# A helical minibinder for the poly-beta-hydroxybutyrate-responsive repressor

A tryptophan on a beta strand is the landmark of this site on the poly-beta-hydroxybutyrate-responsive repressor from Streptosporangiales. The site also takes in a proline-containing loop, several arginines and a helical surface bearing tyrosines. The starting design, a 63-residue minibinder, meets it with two helices.

Target sequence: MYGSEARGLLHPFLLLLICERPGHGYELIDRLACLGVPDVEPGHAYRVLRNLERERLVVSTWVPSETGPARRRYELTREGLADLGSWMARLARLGEVLDACVTRWGKAAARAAARGSDASAPAPRPPEGRVPGGRRSSSAVT

Starting binder: SDKEVFERAADASEEYDILKFKVKAEKDDKQKEKYKELKKKAGKERAKTSKEALELQEKLAAQ

Computed backbone of the complex, before any changes:
């Protein structure tokens, strides 16, 4: 799992989870794992929550708990809902771009394989790392 | 101030929760025991601050 890519997105992910259901920090961290963002450092997640409150995108209240000491319960503000919407629009667009890139890579790889199989002598092509004679396939895009 | 009492209780609870996650996630037995010790200390602070916050909450509700 690539947790490092998701760390830059804790801001919108936490806003989303709070939007779906207000909750406590420990609960939100567990729910991040369910969203597919495992291995979040807990101190970092709490710092993001406090920053969201400082920016007035969420509010917290001290709420007594039936099973233990009270914790902060985070709720979305109107400003937080707007910020979440903006983030989700940007992420949706990114998703479209990523899908296009994967599709284009698949087409390019298929064309390269077809050219390789059509030639009686292999056409030269730029391999990754430019290794002469020893490599089998190097058509992946990085 | 009254706000500070509630904030200290919330902060102490969050510190405890952070250590609880670290104990759960840690694979190395020696480091895991260090987190358990820190969690125990944080638990005492959480209990103290939570008691103060609950007493204040009850006092304010009686007004």
């Amino acid at each position: 799992m690539y947790g490092s890519e998701a760390r830059g997105l804790l801001h919108p992910f936490l806003l989303l989870l709070i939007c779906e259901r207000p909750g406590h920090g420990y609960e939100l961290i567990d729910r991040l794992a369910c969203l597919g963002v495992p291995d979040v450092e807990p101190g970092h997640a709490y710092r993001v929550l406090r920053n969201l409150e400082r920016e007035r995108l969420v509010v917290s209240t001290w709420v007594p708990s039936e099973t233990g000491p009270a914790r902060r319960r985070y709720e979305l503000t109107r400003e937080g809902l707007a910020d979440l919407g903006s983030w989700m629009a940007r992420l949706a667009r990114l998703g479209e771009v990523l899908d296009a890139c994967v599709t284009r890579w698949g087409k390019a790889a298929a064309r390269a394989a077809a050219r390789g199989s059509d030639a009686s002598a292999p056409a030269p092509r730029p391999p990754e790392g430019r290794v002469p004679g020893g490599r089998r396939s190097s058509s992946a895009v990085t | 101030s009254d706000k500070e009492v509630f904030e200290r209780a919330a902060d102490a609870s969050e510190e405890y929760d952070i250590l609880k996650f670290k104990v759960k996630a840690e694979k190395d037995d020696k480091q895991k025991e260090k987190y358990k010790e820190l969690k125990k200390k944080a638990g005492k602070e959480r209990a103290k601050t939570s008691k103060e916050a609950l007493e204040l909450q009850e006092k304010l509700a009686a007004q």

Binder helix 1 runs from F6, against target W62, through an acidic stretch facing target R71 and R72, to I18 and F21 on the target's helices. Helix 2 covers target W62, P64 and P69. Each round mutates the parent sequence, meaning the best design so far. All structures and binding effects here are computed, and would need experiments to confirm them.

## The hydrophobic ends of the helix 1 interface

Round 1. Following F6->L, the complex shows essentially unchanged predicted binding. Leucine rests against target W62 as phenylalanine does, which suggests that this contact does not need an aromatic ring. Binder D11 also gains a salt bridge to target R50, but the parent sequence keeps F6.

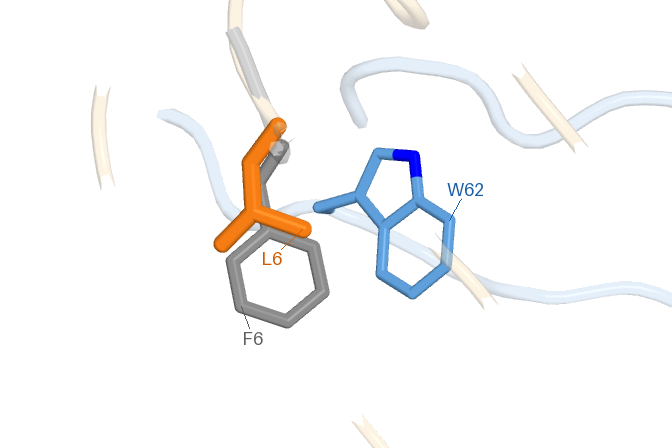
F6->L beside target W62, with the old side chain in gray, the new one in orange and target residues in blue. Each close-up shows one of several predicted models, with close polar atoms joined by dashes; some don't hold up in repeat predictions, and the text doesn't count them.

Round 2. Applied to the parent sequence, I18->W is predicted to disfavor binding. Isoleucine fits against target P42, G43 and Y46, whereas the tryptophan variant cannot be placed reliably. A surface made partly of proline and glycine may leave too little room for an indole, and I18 stays.

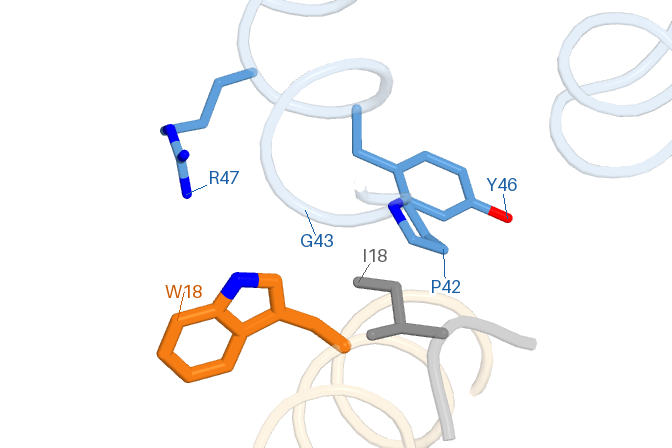
I18->W with target P42, G43, Y46 and R47.

Round 3. The computed effect of K22->Y on binding is detrimental. The lysine only grazes target E41, and the variant has no dependable bound model, so the contacts explain little. Losing a positive charge near that glutamate may matter. K22 is retained.

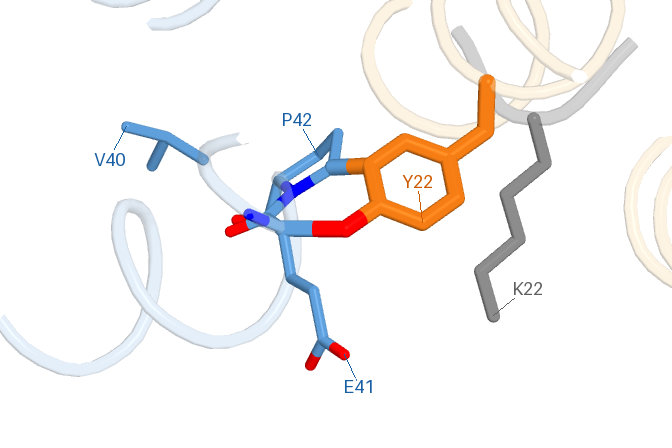
K22->Y with target V40, E41 and P42.

## Helix 2 over the tryptophan and its neighboring loop

Round 4. The short version for A53->E: worse binding is expected. The alanine lies directly on target W62, and with glutamate the binder's placement becomes uncertain. A longer, charged side chain probably suits this close, nonpolar contact poorly. The mutation is dropped.

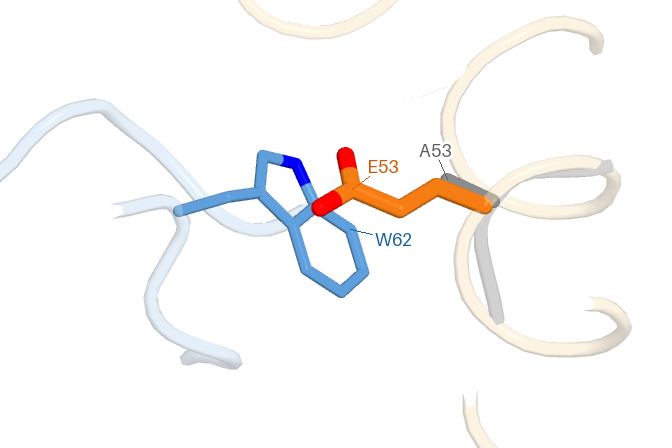
A53->E near target W62, with the variant laid onto the earlier design's pose.

Round 5. Swap in S50->E and the design ends up a stronger binder in the prediction. Serine hardly reaches target P69 and A70, while glutamate lies against A70 and hydrogen-bonds to its backbone. Binder L54 also settles onto target P64, although binder D17 loses its hydrogen bond to target Y46 and binder Q57 eases off target W62. Binder K20 replaces R46 as the like charge near target R71. Closer contact with the loop may account for the gain, and E50 enters the parent sequence.

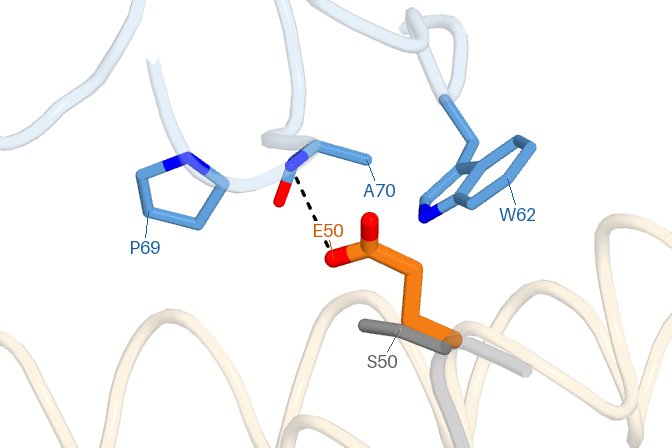
S50->E with target W62, P69 and A70.

Round 6. The binder is changed by A53->S, and what follows is a large predicted impairment. Alanine's contact with target W62 gives way to a complex that cannot be modelled with confidence. Serine adds only a hydroxyl, so polarity or its lower helix propensity may matter as well as size. A53 stays.

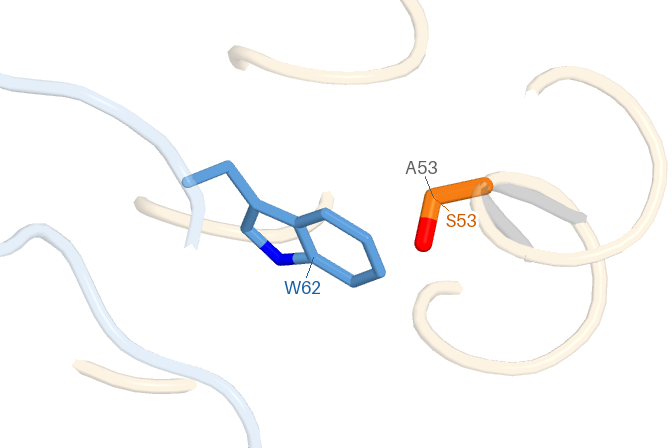
A53->S near target W62, with the variant superimposed on the earlier design's pose.

## Helix 1 from the arginines to the tyrosine patch

Round 7. Following E7->R, the complex shows severely impaired predicted binding. In the parent sequence, the glutamate forms salt bridges with target R50 and R72; the arginine variant finds no clear binding position. Repulsion from those positive charges is the likely cause, and E7 is kept.

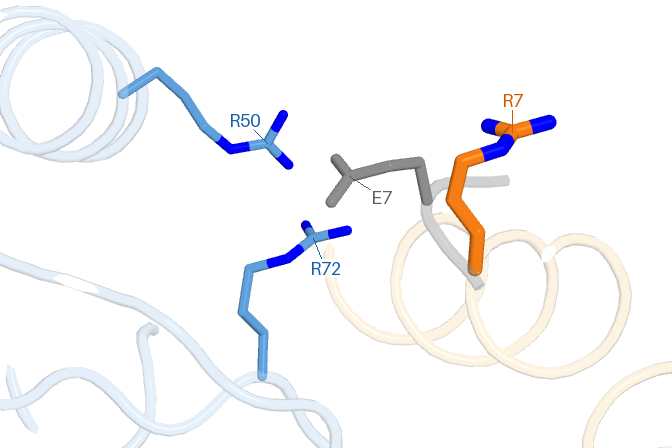
E7->R with target R50 and R72.

Round 8. Applied to the parent sequence, A9->F disfavors binding in the model. Phenylalanine keeps alanine's contact with target W62 and adds target A70. Elsewhere, binder A10 meets target W62, binder E14 pairs with target R50, and binder D17 regains its hydrogen bond to target Y46. However, binder E7 loses its salt bridges to target R50 and R72, and binder D11 loses its own to R72. The ring seems to shift how the helix sits, though these mixed changes do not settle why it fares worse. A9 remains.

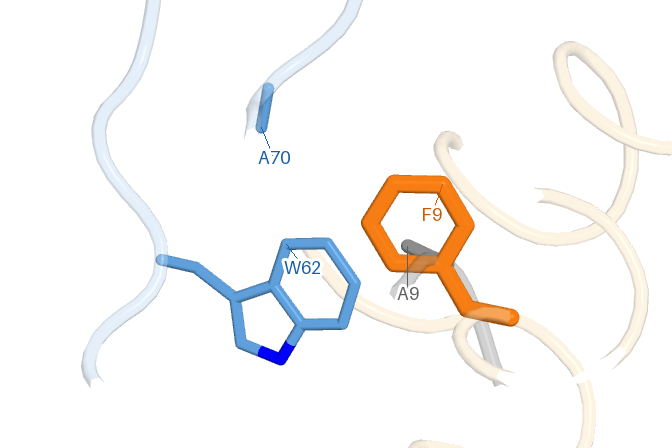
A9->F with target W62 and A70.

Round 9. The predicted effect of F21->Q on binding is strongly detrimental. Phenylalanine nestles among target Y26, I29 and P42, and the glutamine variant yields no trustworthy arrangement. A polar amide presumably cannot replace the ring on this hydrophobic patch, so F21 is retained.

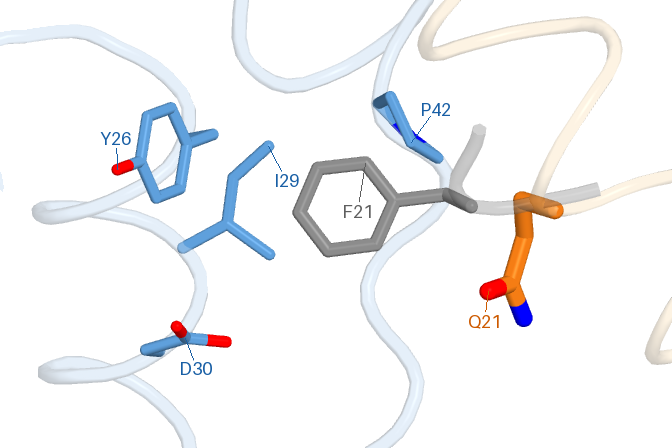
F21->Q with target Y26, I29, D30 and P42.

## Around the target's strands

Round 10. The short version for Q57->F: much worse binding is expected. This helix 2 glutamine only brushes target W62 and P64 in the parent sequence, and the variant's binding mode is unresolved. Such light contact does not explain so large a loss, though a rigid ring may be hard to accommodate here. Q57 stays.

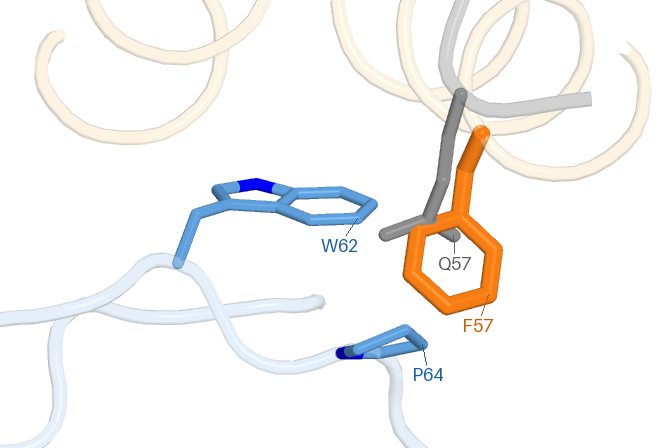
Q57->F with target W62 and P64.

Round 11. Swap in S13->E and the design ends up a far stronger predicted binder. On helix 1, serine hydrogen-bonds to the backbone of target A70. Glutamate instead lies against target W62 and R72, forming both a salt bridge with R72 and a hydrogen bond to its backbone. Its reach and charge appear to suit this spot.

The neighbors adjust too: binder E14 pairs with target R50, and binder D17 gains packing and a hydrogen bond with target Y46. Binder E7 and D11 lose the same salt bridges as in round 8, which suggests that those pairings are replaceable. E13 joins E50 in the parent sequence.

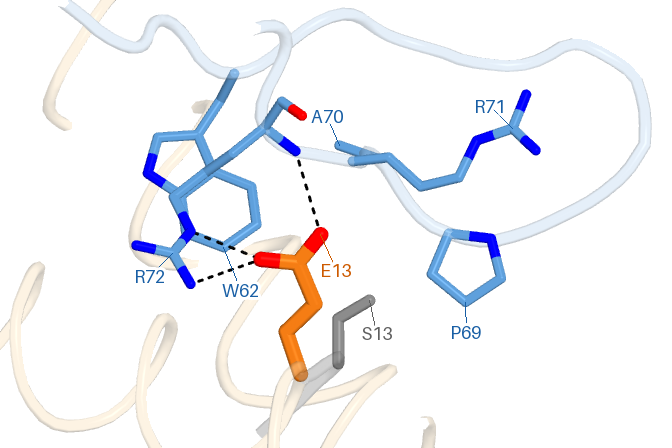
S13->E with target W62, P69, A70, R71 and R72.

Round 12. The binder is changed by K20->L, with no appreciable net effect on computed binding. Both side chains lean on target Y26, so lysine's hydrocarbon stem may already supply what leucine offers. Binder R46 gains a hydrogen bond to the backbone of target A70, but the mutation is not carried forward.

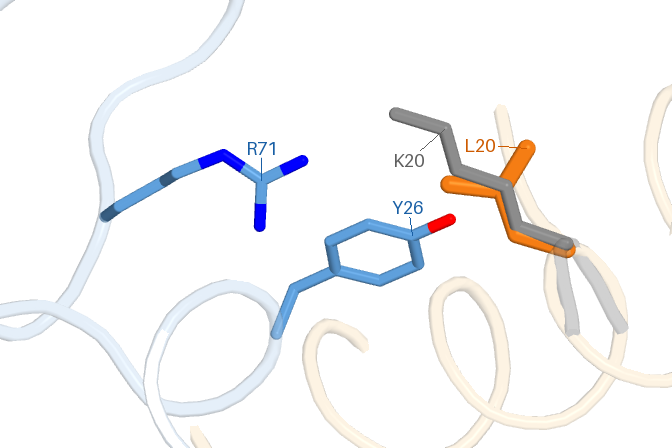
K20->L with target Y26 and R71.

## The contact face of helix 2

Round 13. Following A53->Q, the complex shows greatly impaired predicted binding. Alanine sits against target W62, while the glutamine variant has no well-defined placement. Glutamine is neutral, so charge alone cannot explain the pattern here. Together, the glutamate, serine and glutamine results point to a need for something small and nonpolar, and A53 is kept.

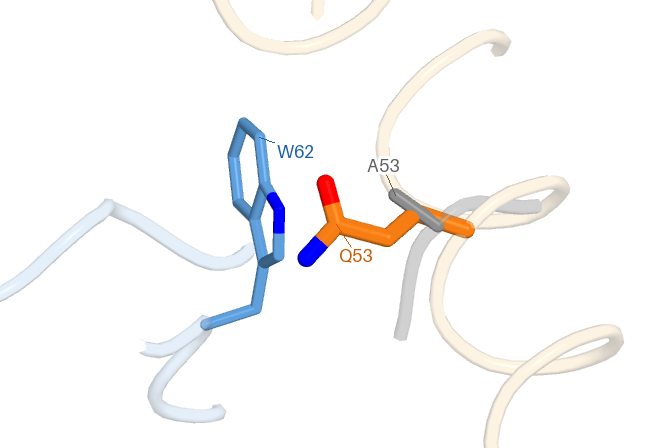
A53->Q near target W62, with the variant overlaid on the earlier design's pose.

Round 14. Applied to the parent sequence, E50->A is predicted to favor binding. Glutamate touches target W62, P69 and A70 and hydrogen-bonds to the A70 backbone. Alanine gives up that bond but still meets W62 and A70, while binder A47 takes up contact with P69.

The hydrogen bond gained in round 5 therefore looks dispensable, at least with binder E13 present. Both glutamate and alanine favor helices more than serine does, and alanine may also avoid the cost of partly burying a charge. A50 enters the parent sequence.

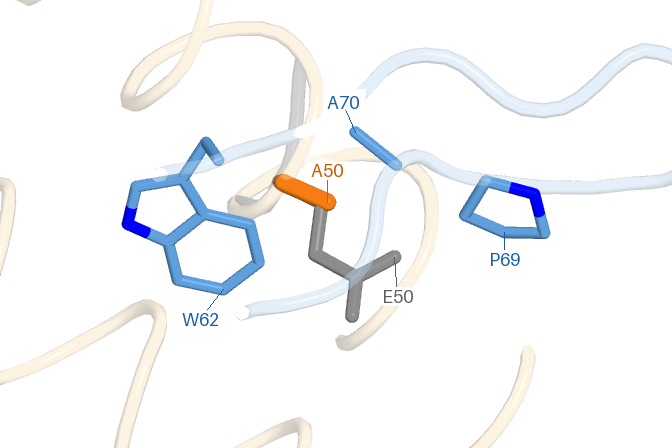
E50->A with target W62, P69 and A70.

## The arginine pair and the edge of the loop

Round 15. The modelled effect of E14->D on binding is about neutral. Either acid contacts target Y46 and bridges target R50 and R72, suggesting that charge matters more than length here. Binder E7 regains its salt bridge to R50, binder A10 gains packing and a backbone hydrogen bond with R72, and binder A50 loses contact with target A70. The parent sequence keeps E14.

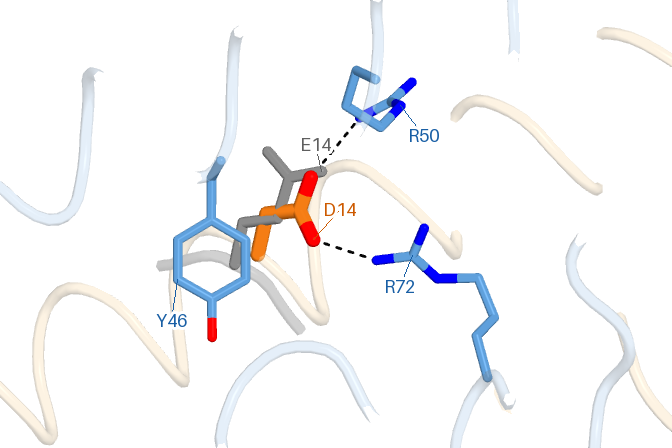
E14->D with target Y46, R50 and R72.

Round 16. The short version for L54->V: little change in binding is expected. Leucine on helix 2 covers target W62, P64 and A70, which the shorter valine only skims. That packing apparently contributes little, and L54 stays.

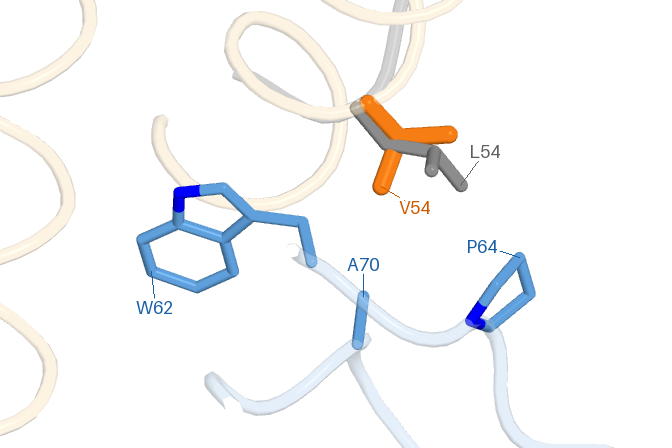
L54->V with target W62, P64 and A70.

## The interface as a whole

The best design overall carries S13->E/S50->A relative to the start. It is predicted to bind far better, and its interface is modelled with confidence.

Final binder: SDKEVFERAADAEEEYDILKFKVKAEKDDKQKEKYKELKKKAGKERAKTAKEALELQEKLAAQ

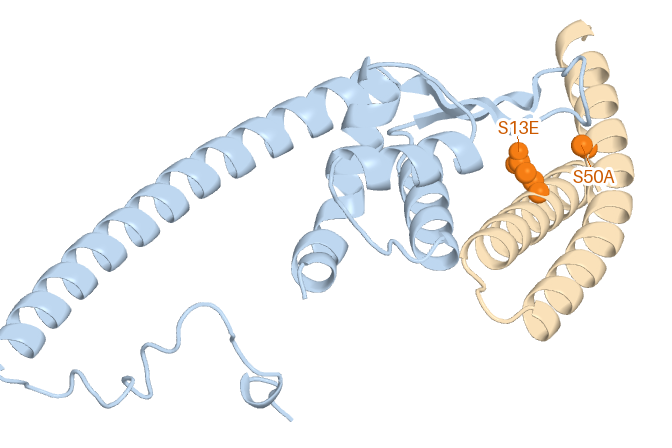
The whole final complex, with the target in pale blue, the binder in pale orange and the side chains changed by S13->E/S50->A as orange spheres.

The predictions favor an acidic helix 1 facing target R50 and R72, with glutamate at binder position 13 and either glutamate or aspartate at 14. On the target's helices, they favor phenylalanine at binder position 21 and the moderate bulk of isoleucine at 18. Around target W62, they favor alanine at binder positions 9, 50 and 53. Binder positions 6, 20 and 54 are more forgiving, each accepting the aliphatic replacement tried.

The same predictions argue against a positive charge at binder position 7, polar replacements at 21 or 53, and aromatic rings at 9, 18, 22 or 57. Overall, they favor matching the target's arginines with acids and meeting its tryptophan with a close-fitting, alanine-rich surface.